An arginine on one of the target's helices stands over the binding site, offering both a positive charge and a long aliphatic stem beside an exposed β-strand edge. The target is a DUF4099 domain-containing protein from Alistipes, possibly a single domain of it, and the binder is a 114-residue nanobody.

Target sequence: MERFDESAIDWVAAAKRGISRRMLKEYGFLELLLEGGTTPVIPLTLTLADVTIKLDATLRLTEDCDKNVRFEVLGYGWEE

Starting nanobody: QVQLQESGGGLVQAGGSLRLSCAASGSTSGILSMGWYRQAPGKQREFVAISIDVLLVYAGSVKGRFTISRDNAKNTVYLQMNSLEPEDTAVYYCNVTRNRREYWGQGTQVTVSA

Here is the predicted structure of the unmutated complex.
Amino acid sequence: MERFDESAIDWVAAAKRGISRRMLKEYGFLELLLEGGTTPVIPLTLTLADVTIKLDATLRLTEDCDKNVRFEVLGYGWEE
Amino acid sequence: QVQLQESGGGLVQAGGSLRLSCAASGSTSGILSMGWYRQAPGKQREFVAISIDVLLVYAGSVKGRFTISRDNAKNTVYLQMNSLEPEDTAVYYCNVTRNRREYWGQGTQVTVSA
């Protein structure tokens, strides 16, 4: 019951921003995401423009109007 | 140089919705990120949402009530705000980064009445 095609994900761009395919697959989150699910709250280190932030967040996949698959990150702890 | 034009703010009752728009013009090739911040009276400006590459990042305070989207052909970012609450009242600012430079809009007022 996949809602998303993994081939539509730009893993190079994701890794550049701090989301590793390898770690998602090893923890079982990749399959959860491809089915349209939401991860538990997990610690992330993201690179946004010229800054790096650490946050606790959930992930899920979404599709934009150009049919590109995006990672939706909902932050729950921005303090550091 | 990038010019930003925000629109879509206004007065709305709690529980209502608004859609903000921010159109970028000028030297827009190479825009990396487009996003939204807000500032309530007497408070510091706070992050709301950003679109950068494959990421859509939201502050926890908007808890899936807000959706950021981006039309790259029009160099425009949108913020769909649903289930608005009085604490969402603020001036909302568009923010764009291009070539390691940051650009800010003049802001659009959003007021949510009980």

All structures and all gains or losses in binding are computational predictions, untested by experiment. Residues are numbered sequentially along each chain, without an antibody numbering scheme.

The arginine is target R17, and the nanobody approaches it with CDR2. Binder D53 forms a salt bridge with it, I52 and L55 pack against it, and V54 rests on neighboring A13 and A14. The backbones of binder residues 54, 56, 58 and 60 hydrogen-bond to target F71, V73 and G75, pairing with the strand edge. Each mutant is made from the best design so far, the incumbent, and compared with it.

L56Y is predicted to bind more weakly than the starting design. The binder's leucine lies against target R70. Tyrosine keeps that contact and the strand pairing, reaches target T62 and E72, and hydrogen-bonds to D64. However, binder S51 and L55 lose their hydrogen bonds to target R70, so the ring may gain its contacts by disturbing this arginine.

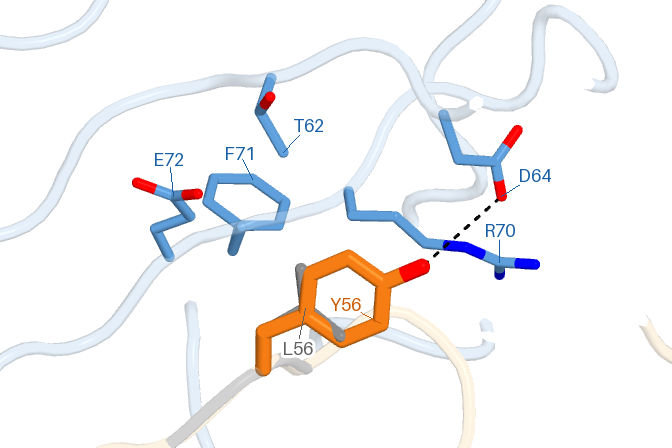
L56Y near target T62, D64, R70 and E72, with the old side chain in gray, the new one in orange and target residues in blue. Throughout, dashed lines are the polar contacts of just the one model drawn; the text goes by what most predictions agree on, which may be fewer bonds.

A59K is computed to be favorable and becomes the incumbent. The alanine, late in CDR2, only grazes target L74, G75 and W78, and the lysine is similarly peripheral, brushing G75 and W78. No salt bridge or hydrogen bond appears, and the contacts do not explain the gain.

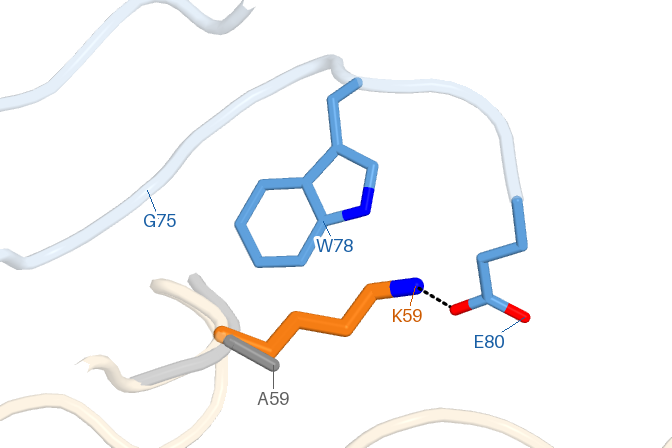
A59K with target G75, W78 and E80.

With I52Y, predicted binding is sharply reduced. Both side chains pack against target R17, L48 and A49, and tyrosine adds hydrogen bonds to R17 and the A49 backbone. Around it, binder L32, D53 and L55 lose packing on target A49, R17 and F71, respectively. The ring probably crowds a space that suits isoleucine.

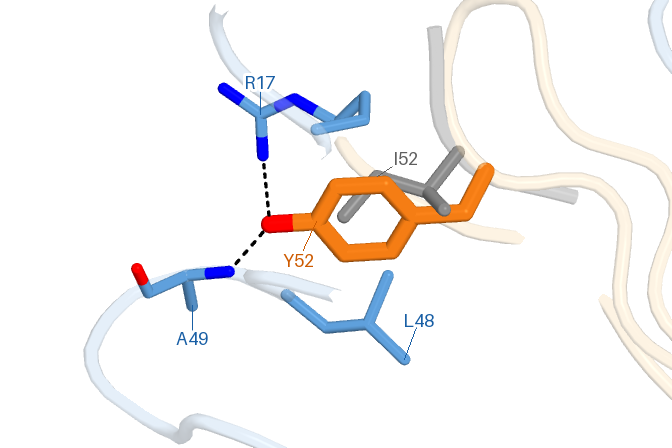
I52Y among target R17, L48 and A49.

V54Y is expected to be a much weaker binder. Valine fits against target A13, A14 and F71, whereas tyrosine keeps A13 but turns toward D10 and R70. The backbone hydrogen bond survives, while binder D53 and L55 lose packing contacts. This small nonpolar recess appears unable to hold an aromatic ring.

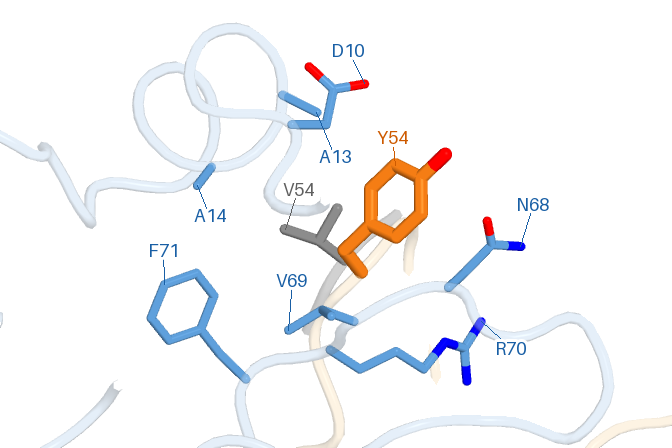
V54Y with target D10, A13, A14, R70 and F71.

Y58L is predicted to bind more tightly and joins A59K in the incumbent. Like tyrosine, leucine packs on target E72 and pairs through its backbone with V73 and G75. The differences lie elsewhere: the backbone of binder framework residue R70 gains hydrogen bonds to target D64 and R70, while binder D71 comes close to the like-charged target D66. Binder D53 loses its bond to target R70, and V54 and K63 lose some packing. The smaller side chain may let the nanobody settle with its framework closer to the target.

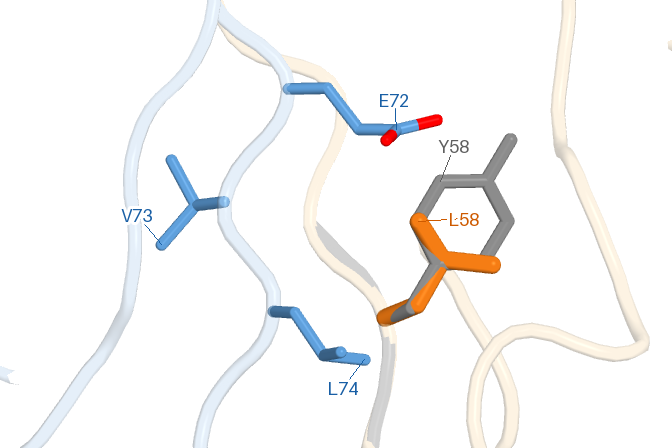
Y58L beside target E72, V73 and L74.

I52Y, now on the Y58L+A59K background, is computed to be unfavorable. Tyrosine again retains the isoleucine's packing and adds hydrogen bonds to target R17 and A49. Binder D53 regains its bond to target R70 but stops packing on R17, and the bond between the two chains' R70 residues is lost. The penalty is milder than before, though still consistent with crowding.

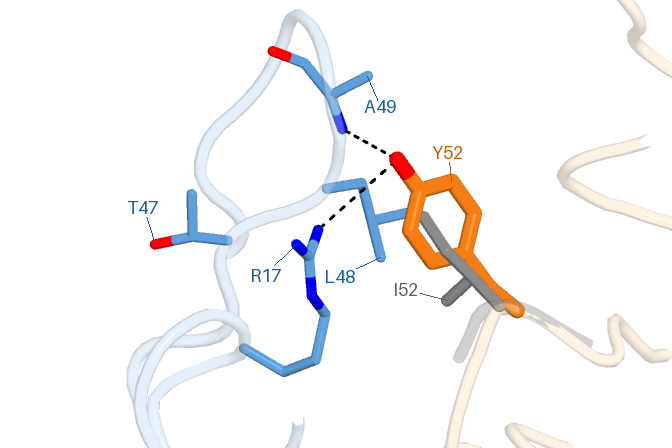
I52Y in the Y58L+A59K background, with target R17, T47, L48 and A49.

D53E leaves predicted binding essentially unchanged, and the incumbent keeps aspartate. Glutamate preserves the salt bridge to target R17, gives up packing on it, and gains a backbone hydrogen bond to target R70. A flexible arginine can plausibly meet a carboxylate at either length.

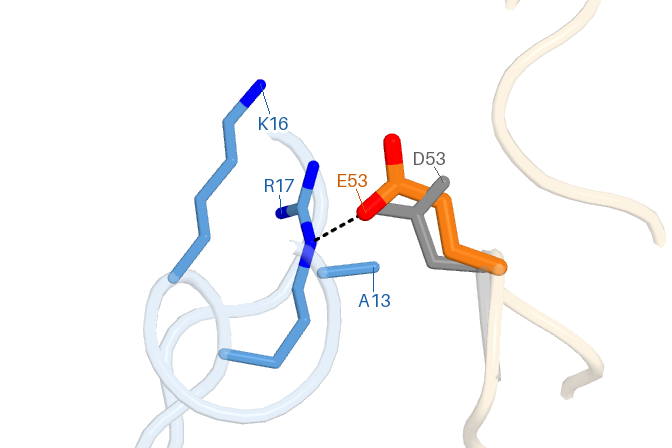
D53E near target A13, K16 and R17.

L58P is computed to be strongly unfavorable, and no reliable bound arrangement emerges. The leucine's backbone pairs with target V73 and G75. Proline lacks an amide hydrogen and restricts the chain's geometry, so it probably breaks this pairing.

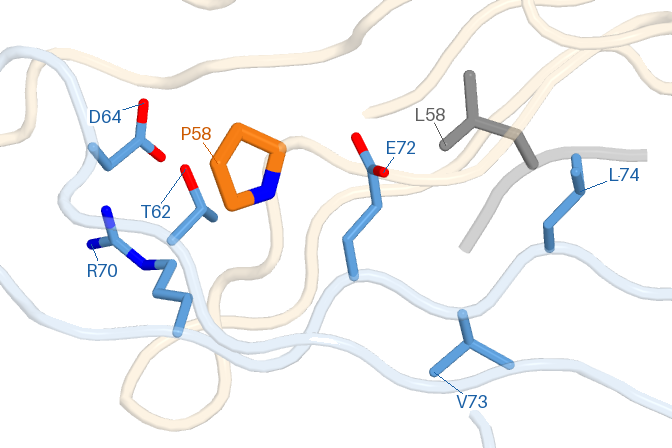
L58P laid onto the incumbent's pose, with target E72, V73 and L74.

For L55M, predicted binding is reduced. Methionine touches the same target residues as leucine, R17, I19 and L46, and binder L58 even gains packing on target L74. The contacts offer no clear cause, although a flexible, unbranched chain may fit this pocket less snugly.

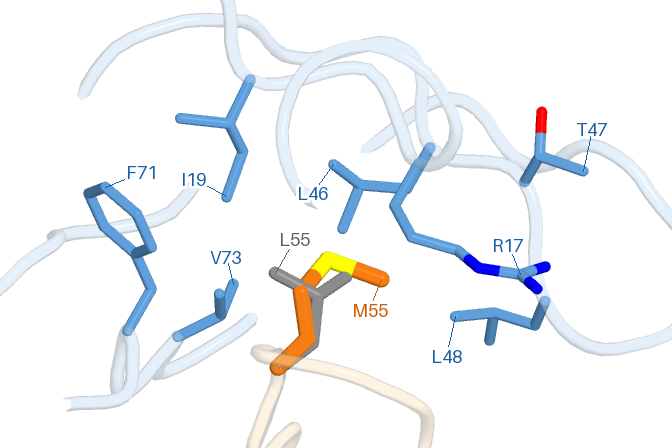
L55M among target R17, I19, L46 and F71.

L55F is expected to be a weaker binder. Phenylalanine keeps target R17 and I19 and reaches A14, F71 and V73, but loses the leucine's contact with L46. Together with the methionine result, this suggests that the pocket selects for shape as well as hydrophobicity.

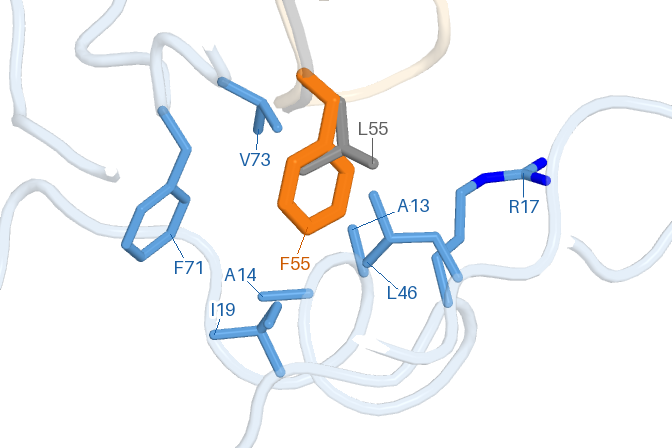
L55F among target A14, R17, I19, L46, F71 and V73.

V57Y is predicted to bind far more weakly. Valine packs on target V73 alone, while tyrosine extends to the target's L48, I53, L55 and W78. The framework contacts rearrange, with binder Y78 leaving target C65 and the bond between the R70 residues disappearing. Accommodating the ring may shift the whole nanobody.

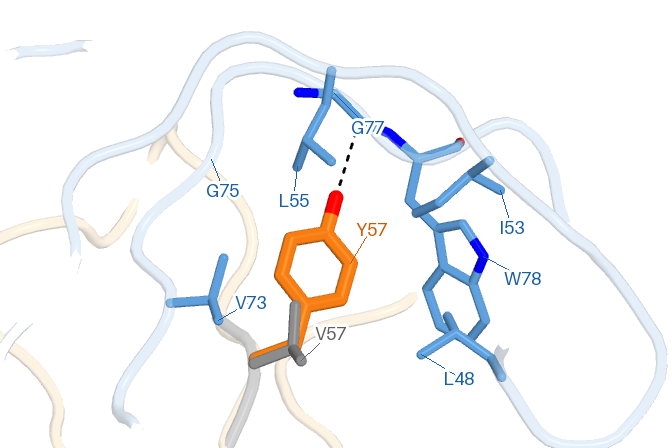
V57Y with target L48, I53, L55, V73 and W78.

L56E sharply reduces predicted binding. Glutamate keeps the leucine's packing and backbone bonds and forms a salt bridge with target R70, but it also sits near the negative target E72. Hydrogen bonds to target R70 return from binder S51, D53 and L55, while binder R70 loses its bonds to the target. Charge repulsion and the lost framework bonds probably outweigh the new ion pair.

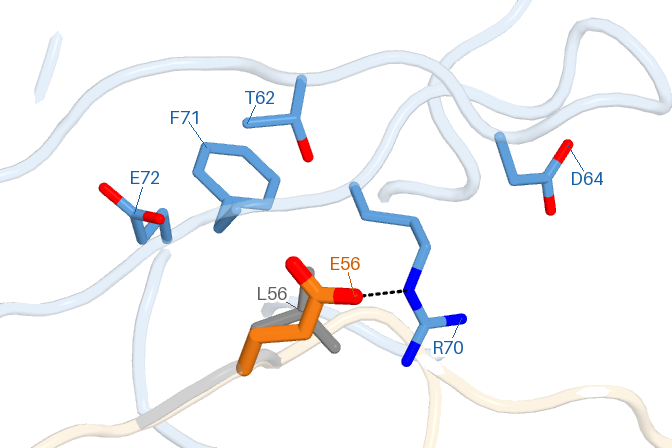
L56E with target D64, R70 and E72.

V54D is computed to be highly unfavorable. Aspartate gains a salt bridge to target R70, but abandons the valine's packing on A13 and A14 and approaches the like-charged D10. As with tyrosine, the backbone bond to target F71 persists, which points to side-chain fit as the likely cause.

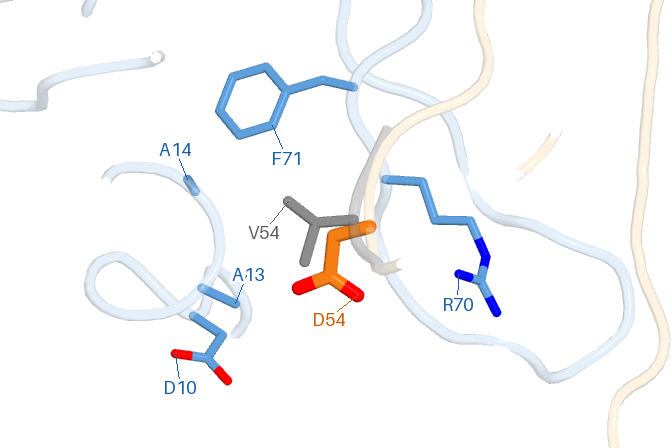
V54D near target D10, A13, A14 and R70.

I52D is expected to be a far weaker binder. Aspartate forms a salt bridge with target R17 and still touches L48, but no longer packs on R17 or A49. Binder L55 also loses target I19 and L46. A charge here seems to unsettle the neighboring hydrophobic cluster, and R17 already has an acidic partner in binder D53.

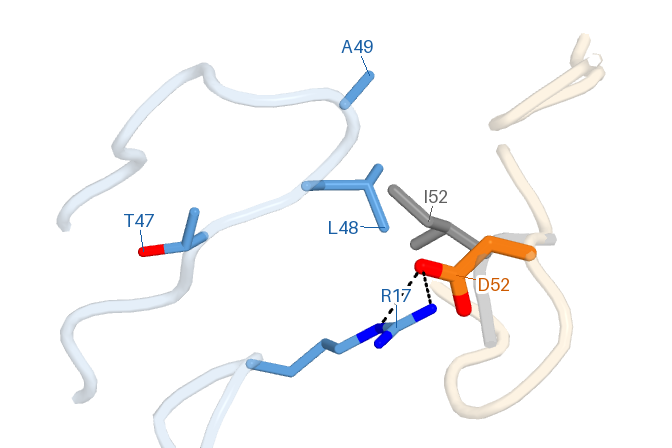
I52D with target R17, L48 and A49.

L56M is predicted to bind more weakly. Methionine retains the leucine's contacts and adds packing on target D64, but the binder's R70 and N72 lose backbone hydrogen bonds to target R70 and D66. Every replacement tried at position 56 alters the bonding around target R70, which leucine may hold in a useful position.

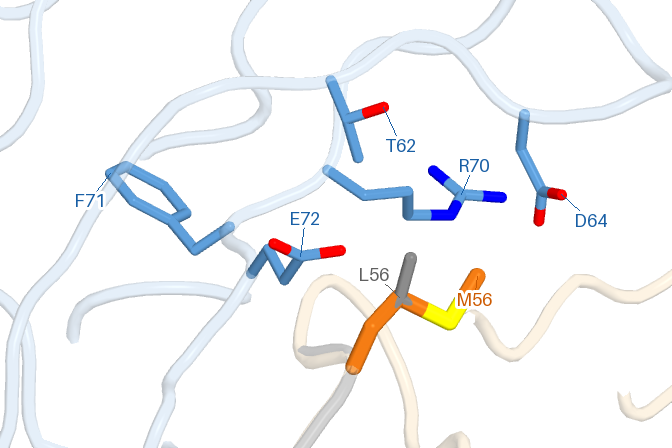
L56M near target T62, D64, R70 and E72.

With L58W, predicted binding is greatly reduced. Tryptophan keeps the leucine's packing on target E72 and the strand pairing, but binder R70 loses the hydrogen bonds gained with Y58L, and binder L55 leaves target I19. This supports the inference that a bulky ring at 58 holds the framework away.

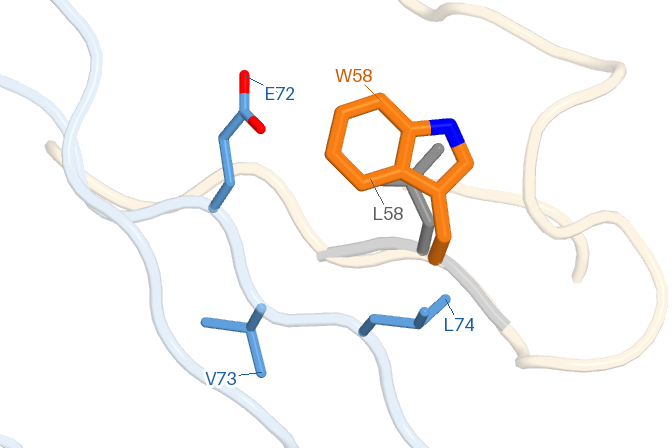
L58W beside target E72, V73 and L74.

L55G is computed to be severely unfavorable, with no credible complex predicted. Glycine removes the side chain that packs on target R17, I19 and L46, presumably leaving the pocket empty and the loop more flexible.

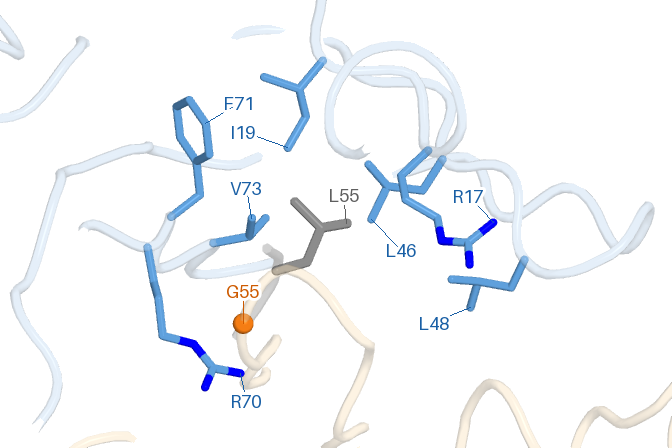
L55G laid out with target R17, I19, L46, F71 and V73.

The best design overall is Y58L+A59K, which is expected to be a much stronger binder than the starting nanobody and has a confidently modelled interface.

Final sequence: QVQLQESGGGLVQAGGSLRLSCAASGSTSGILSMGWYRQAPGKQREFVAISIDVLLVLKGSVKGRFTISRDNAKNTVYLQMNSLEPEDTAVYYCNVTRNRREYWGQGTQVTVSA

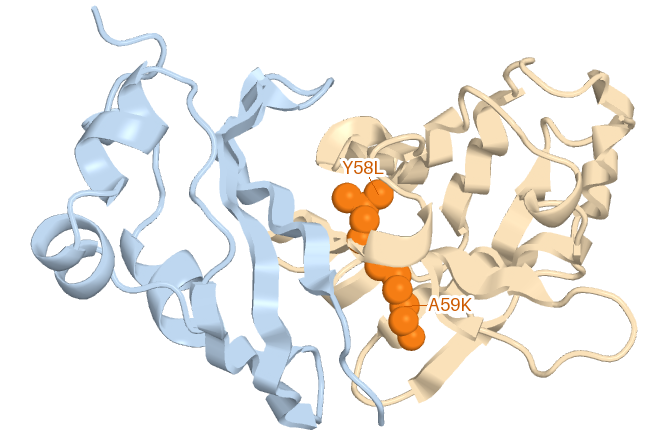
The final complex, with the target in pale blue, the binder in pale orange and the side chains of Y58L+A59K as orange spheres.

For this target, the predictions favor a CDR2 that pairs its backbone with target F71, V73 and G75 and presents compact, branched, nonpolar side chains along the way. On the binder, these are isoleucine at 52 against target R17, L48 and A49; valine at 54 against A13 and A14; leucine at 55 in the pocket of R17, I19 and L46; leucine at 56 on R70; valine at 57 on V73; and leucine at 58 on E72. Either aspartate or glutamate at 53 serves as the partner for target R17. Lysine is preferred to alanine at 59, for reasons the contacts leave open. The favored pose also brings binder framework residues 70 to 72 and 78 against the target's D64 to D66 segment.

The predictions disfavor aromatic rings at 52 and throughout 54 to 58, acids at 52, 54 and 56, methionine at 55 and 56, glycine at 55 and proline at 58. Added hydrogen bonds, salt bridges or packing contacts do not improve predicted binding in these mutants when they come at the expense of the surrounding fit.